# Designing a minibinder against a streptococcal TetR family regulator

The target is a TetR family transcriptional regulator from an unclassified Streptococcus.

Target sequence: MVERKMSPNSLENLKKSNQEANAITRESLEISLLQLLERKSLSKITISELVHRAGVSRSAFYRNYSSKEEILETIFKRSIQRMLAPLSQYSKKADLYLIWLSLFKAAKKEAYVISLAVDYGMEKLLEQAIFDFLEKRNEAKQKKWELI

Starting binder: MDKELIKMIKETFKKLEKLAKKVKSEEDLEEAGKEALNFYEDLPEHIEGSNDPNAPKIVFEIEFIAFKLVLLIVVLMDRMEKRKEEEK

The predicted pose of the binder on its target:
């Protein structure tokens, strides 16, 4: 009888499939909230309306978020993370101009969400997300300096 | 030495703020990006040559300000595009 083995790629694909299903639920809520915000203010959006549009249950909503405001805060934080993603992969002395141009292009893709955060008076949340990113990068730089 | 570096930082910040307020096109965004990158690229040379124990904190503050200026530029561009669509 020959030995049966599951390939490492098959195991990794199963893990990715489960993670994608959870992320799809969260993404559906985020997209739905943004779509509703095009038509009316956050205060006028009910959780029933939101979960109906997202195609998820009310209990699935509460497993992921405590409020619609938390969804919006998460959207803004992730928008900043996507904007800053090019900088997290900087590891070579490449053309710094091209890296920063990529940053501005990534930020342009996030322009609607960033502008929405300003409209709702949540600029401090955006600043905190930038602060947190820079703090993590600064810790990595400090490790390099300590090895000298 | 710290007073001269702080003065340079404030002058560069004011220049970047002026550029951000003038952004009307993607070419203007590229110009603002070039100015921010020139400042950022020059900064390690000014600070790494210094034995000032505050150098990492000063670099952090400068990067924080620069990224906030990117947010300002992006917001201004979004509002410019919305205004152009309303005029059609």
């Amino acid at each position: 009888m020959v030995e049966r083995k599951m390939s490492p790629n098959s195991l990794e694909n199963l893990k990715k499939s489960n993670q994608e299903a959870n992320a799809i639920t969260r993404e559906s809520l985020e997209i739905s909230l943004l779509q509703l915000l095009e038509r009316k203010s956050l205060s006028k959006i009910t959780i029933s309306e939101l979960v109906h549009r997202a195609g998820v249950s009310r209990s699935a909503f509460y497993r992921n978020y405590s409020s619609k405001e938390e969804i919006l805060e998460t959207i803004f934080k992730r928008s900043i993370q996507r904007m800053l993603a090019p900088l997290s992969q900087y590891s070579k002395k490449a053309d710094l101009y091209l890296i920063w141009l990529s940053l501005f292009k990534a930020a342009k893709k996030e322009a609607y969400v960033i502008s929405l955060a300003v409209d709702y008076g949540m600029e401090k949340l955006l600043e905190q997300a930038i602060f947190d990113f820079l703090e993590k990068r600064n810790e990595a730089k400090q490790k390099k300096w300590e090895l000298i | 030495m710290d007073k001269e570096l702080i003065k340079m930082i404030k002058e560069t910040f004011k220049k970047l703020e002026k550029l951000a307020k003038k952004v009307k096109s993607e070419e203007d965004l590229e110009e603002a990006g070039k100015e921010a990158l020139n400042f950022y690229e020059d900064l390690p040379e000014h600070i790494e040559g210094s034995n000032d124990p505050n150098a990492p904190k000063i670099v952090f503050e400068i990067e924080f300000i620069a990224f906030k200026l990117v947010l300002l530029i992006v917001v201004l561009m979004d509002r410019m595009e919305k205004r152009k669509e309303e005029e059609k």

All structures and effects of sequence changes described here are inferred from a model's predictions, not measured.

## Design 1

The first swaps are L to M at position 29 and E to P at 41, in the binder's second helix, and F to Y at 64, in its third. The model cannot place the starting binder reliably, so these residues have no known partners.

Predicted binding is reduced, and the placement stays uncertain. Proline may disrupt the helix, but there are no contacts to support an explanation. The starting sequence remains the baseline.

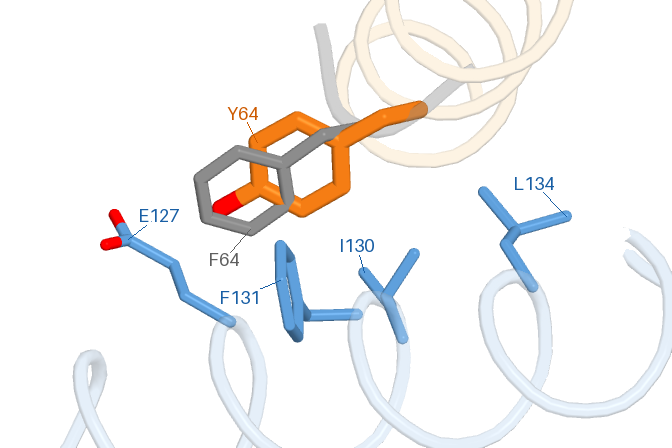
F to Y at position 64 near target E127, I130, F131 and L134, with the old side chain gray, the new one orange and target residues blue. Here and below, any dashes link polar atoms that lie close in one sampled model; the text counts only contacts that most of the models share.

## Design 2

Again working without defined contacts, this design swaps K to M at position 34, L to A at 71, R to A at 79 and E to G at 81.

It is less likely to bind, by the model, and still finds no convincing position. Trimming side chains from the third helix might remove useful surface, though that is only a guess.

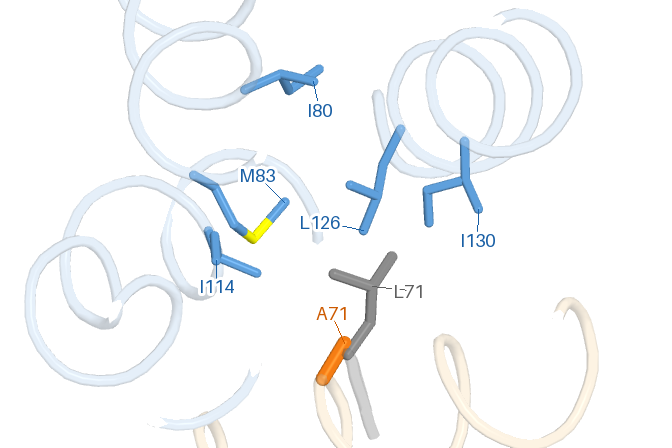
L to A at position 71, near target M83, I114, L126 and I130.

## Design 3

All the swaps here lie in the second helix, at sites with no established partners: L to V at position 37, E to T at 41 and P to I at 44.

Predicted binding is improved, and this becomes the baseline. The binder now docks, with V37 against target L96, Y97 and W100, and T41 against L96; I44 makes no consistent contact. Removing a charge beside this hydrophobic patch and a proline from the helix could both help, but their contributions cannot be separated.

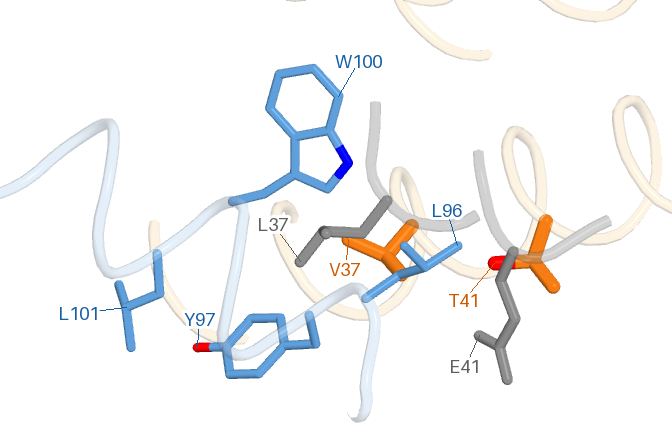
L to V at position 37 and E to T at 41, with target L96, Y97, W100 and L101.

## Design 4

The swaps are L to M at position 29, E to D at 63 and V to A at 70. In the baseline, L29 touches target F104, E63 touches L134 and forms a salt bridge with K141, and V70 meets W100, L103 and F104.

Predicted affinity falls. M29 only grazes F104, D63 loses the salt bridge, and A70 keeps just F104. The shorter side chains at 63 and 70 probably lack the necessary reach.

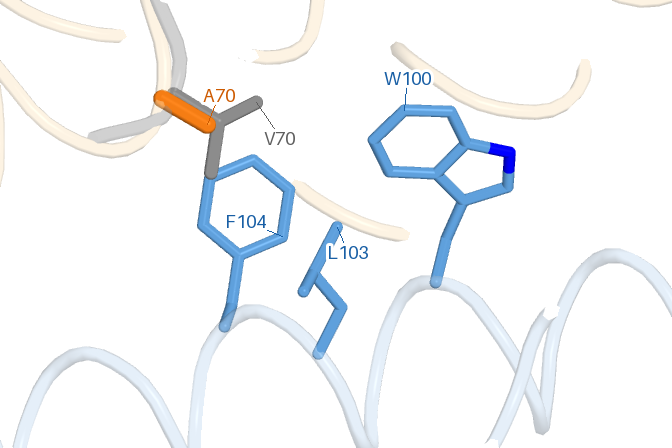
V to A at position 70, with target W100, L103 and F104.

## Design 5

This design swaps F to N at position 64, A to D at 66 and F to M at 67. Binder F64 lies against target E127, I130, F131 and L134, and A66 against W100. F67 sits among L87, W100, L103, I130, F133 and L134.

The combination is predicted to impair binding severely, and the model can no longer place the binder. Putting asparagine and aspartate against a largely hydrophobic surface is a plausible cause; methionine's own effect is unknown.

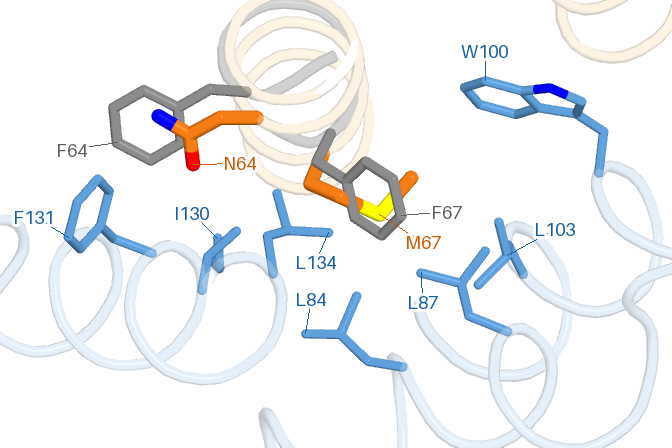
F to M at position 67 and F to N at 64, with target W100, L103, I130, F131 and L134.

## Design 6

Here we have E to Q at position 30, Y to I at 40, L to Q at 71 and V to G at 75. Binder E30 brushes target Y97, and Y40 covers L96 and W100. L71 contacts M83, L126 and I130, while V75 contacts I114 and S115.

Predicted affinity falls steeply, and no reliable docking remains. Glutamine would bring a polar amide into hydrophobic surroundings at 71, and glycine leaves no side chain at 75, so either could contribute.

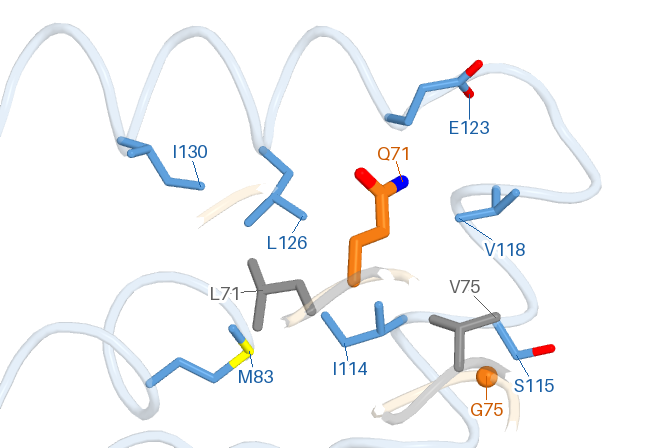
L to Q at position 71 and V to G at 75, with target M83, I114, S115, L126 and I130.

## Design 7

The third helix takes F to H at position 60, F to E at 67 and V to A at 74. Binder F60 rests on target F131, L134 and E135, F67 occupies the pocket between W100 and I130, and V74 touches A107 and A111.

This design is far less likely to bind, by the model, and its position becomes uncertain. Burying glutamate in a hydrophobic pocket is the obvious suspect, although the other swaps also remove nonpolar surface.

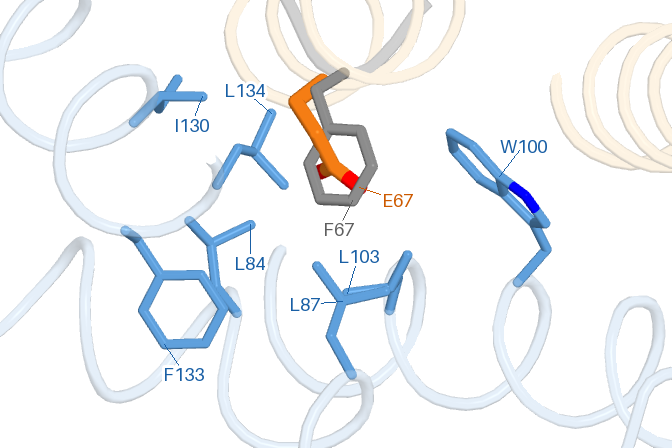
F to E at position 67, with target L87, W100, L103, I130, F133 and L134.

## Design 8

A single swap, V to Y at position 37, replaces the valine that touches target L96, Y97 and W100.

Predicted binding is reduced. Y37 keeps L96 and Y97 but loses W100. Binder A36 now reaches W100 and F104, and L29 reaches K108, suggesting that the helix adjusts around a ring too bulky for this site. The valine stays.

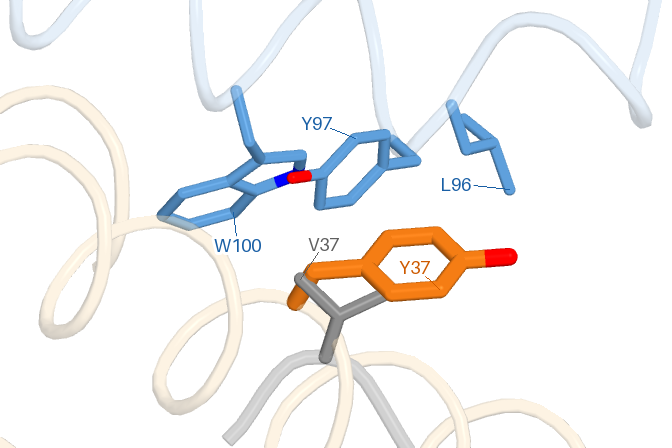
V to Y at position 37, with target L96, Y97 and W100.

## Design 9

The only swap is F to L at position 67, in the pocket lined by target L87, W100, L103, I130, F133 and L134.

Predicted affinity rises sharply, making this the new baseline. L67 gives up F133, gains L84 and keeps the rest. Elsewhere, binder E30 forms a salt bridge with target K108, K34 moves from Y97 to L101, and T41 gains Y97, while V70 loses W100 and F104. Leucine, still hydrophobic but smaller, probably lets both helices settle more comfortably.

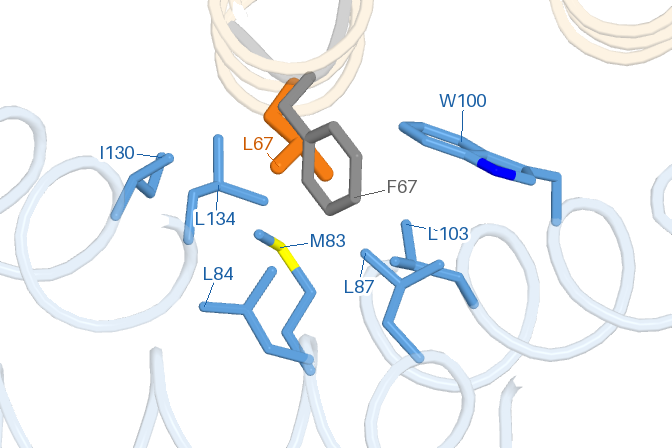
F to L at position 67, with target L84, L87, W100, L103, I130 and L134.

## Design 10

Next come E to A at position 48, K to Q at 57 and D to Y at 78. Binder E48 hydrogen-bonds to target Y90, K57 has no regular partner, and D78 touches A111 and hydrogen-bonds to S115.

Predicted binding is essentially unchanged, so the baseline stands. Both hydrogen bonds disappear, and binder V74 loses A111 and I114, but Y78 adds Y112 while still touching A111 and S115. The new aromatic contact may offset the losses.

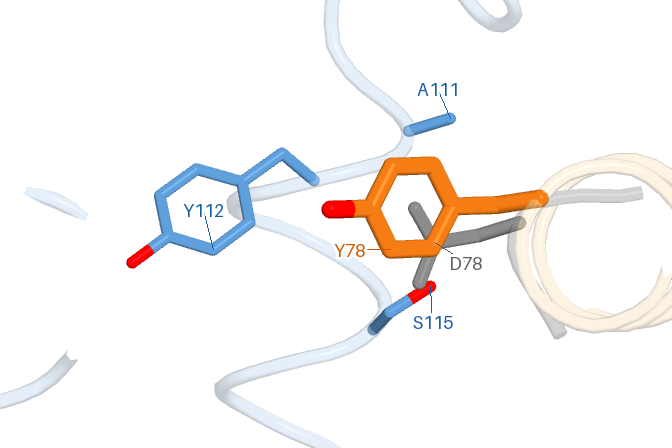
D to Y at position 78, with target A111, Y112 and S115.

## Design 11

This design swaps I to F at position 58, a third-helix site without persistent target contact.

The swap is predicted to impair binding. F58 finds no partner either, so direct contacts do not explain the result. The salt bridge to target K108 passes from binder E30 to E26, K34 returns from L101 to Y97, and T41 loses L96, perhaps because the ring disturbs the binder's own packing.

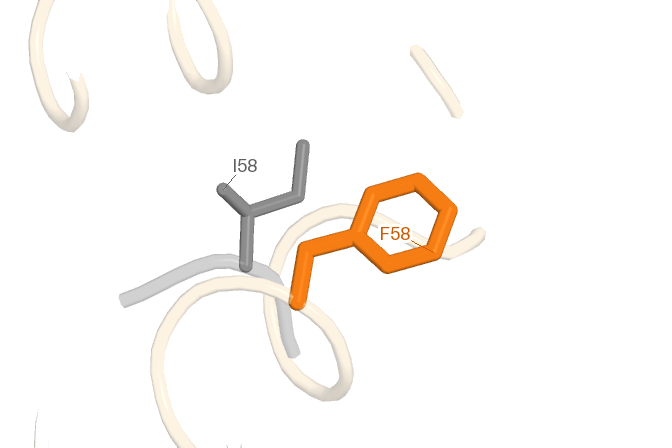
I to F at position 58, with no target residue close enough to draw.

## Design 12

The swaps are Y to M at position 40, K to R at 57, A to G at 66 and V to T at 75. Binder Y40 and A66 both touch target W100, K57 has no steady partner, and V75 meets I114 and S115.

The result is more likely to bind, by the model, and all four swaps enter the baseline. M40 keeps W100, R57 and G66 make no lasting contact, and V70 loses L103. T75 keeps S115 and trades I114 for V118. Threonine may suit this partly polar site, but no swap can be credited individually.

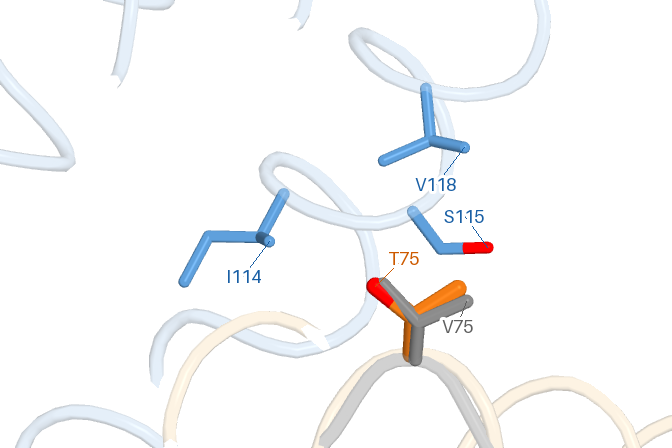
V to T at position 75, with target I114, S115 and V118.

## Design 13

This design combines E to Q at position 48, F to R at 64, L to A at 71 and I to K at 73. Binder E48 now pairs with target K141, and F64 covers E127, I130, F131 and L134. L71 contacts M83, I114, L126 and I130, and I73 touches F104.

Predicted binding is greatly reduced, and the binder shifts. Q48 and K73 lose their partners, R64 keeps only L134, and A71 only M83. A new salt bridge from binder K68 to target E127 apparently cannot replace so much hydrophobic packing.

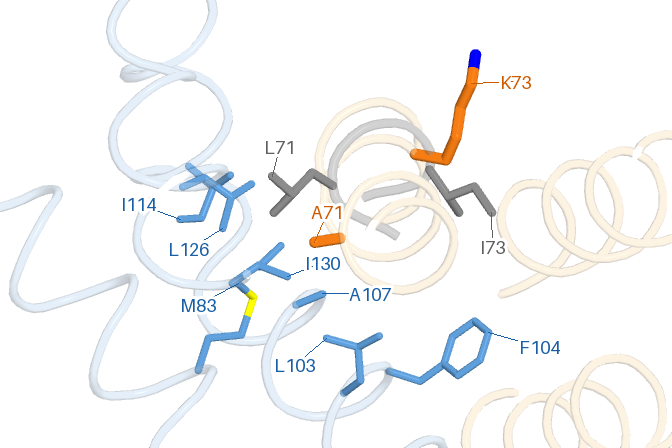
L to A at position 71 and I to K at 73, with target M83, F104, I114, L126 and I130.

## Design 14

Here the swaps are N to D at position 38, F to E at 64, L to P at 67 and V to L at 70. Binder N38 touches target Y97, F64 covers the patch around F131, L67 fills its pocket, and V70 skims M83, L103, F104 and A107.

Predicted affinity drops a long way. L70 sits more firmly against L103, F104 and A107, but D38 scarcely reaches Y97, E64 loses E127 and I130, and P67 retains only L84 and I130. Proline probably distorts the helix, while glutamate suits neither the hydrophobic patch nor neighboring E127.

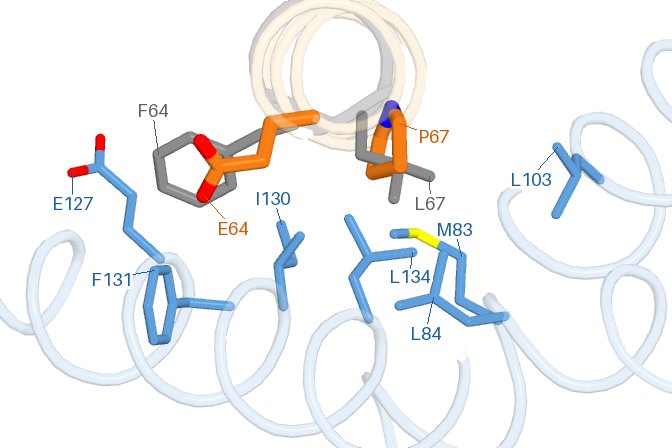
L to P at position 67 and F to E at 64, with target L84, L103, E127, I130 and F131.

## Design 15

The swaps are E to R at position 30, K to Y at 34, N to E at 38 and F to Y at 60. Binder E30 pairs with target K108, K34 lies along L101 and F104, N38 touches Y97, and F60 meets F131, L134 and E135.

This design is less likely to bind, by the model. Y34 preserves its partners, and Y60 adds N138 and a hydrogen bond to E135. However, E38 only brushes Y97 and R30 loses the salt bridge. Reversing the charge beside K108 may outweigh the gains.

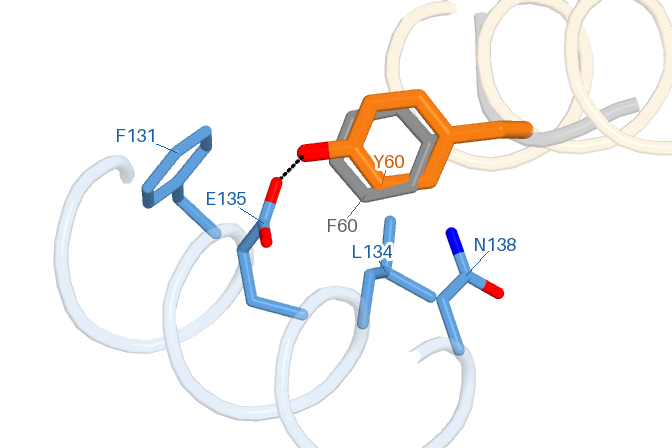
F to Y at position 60, with target F131, L134, E135 and N138.

## Design 16

This design swaps P to D at position 56, E to D at 63 and K to Y at 82. Binder P56 rests on target W145, and K82 on Y112. E63 touches W100 and L134 and forms a salt bridge with R137.

Predicted binding is strongly reduced, leaving no dependable placement. Aspartate may again be too short at 63, but design 4 stayed docked with it, so the other swaps may matter too, particularly the charge facing W145.

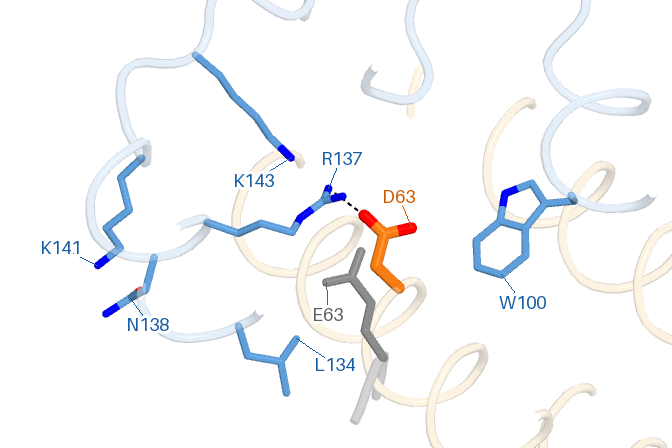
E to D at position 63, with target W100, L134, R137 and K141.

## What the predictions favor

The best binder is design 12, which carries the swaps from designs 3 and 9 as well as its own. It has a confidently modelled interface and far better predicted binding than the start.

Final sequence: MDKELIKMIKETFKKLEKLAKKVKSEEDLEEAGKEAVNFMTDLIEHIEGSNDPNAPRIVFEIEFIGLKLVLLIVTLMDRMEKRKEEEK

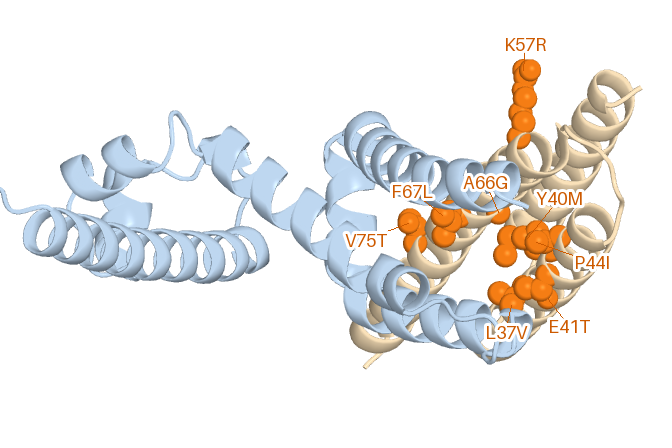
The final complex, with the target pale blue, the binder pale orange and side chains that differ from the start as orange spheres.

The predictions favor a hydrophobic face on the binder's third helix. The clearest preference is leucine over phenylalanine at 67, against target L84, W100, L103, I130 and L134. Around it, the best design keeps aromatic F60 and F64 on target F131 and L134, and aliphatic L71, I73 and V74 on the surface spanning M83, F104 and I114. On the second helix, compact valine is favored over tyrosine at 37, with M40 and T41 also covering target W100.

At the margins, the favored pattern matches charges: binder E30 with target K108, E48 with K141, E63 with R137, and R79 with D119. Polar T75 and D78 sit by target S115. These preferences are less certain, since they rest on contacts and combined swaps.

The predictions argue against charged or polar residues at 64, 67 and 71, proline within the contact helices, and shortening E63 or reversing its fellow acid E30, though these too were tested only in combination. Added bulk deserves caution even away from the target, as position 58 shows.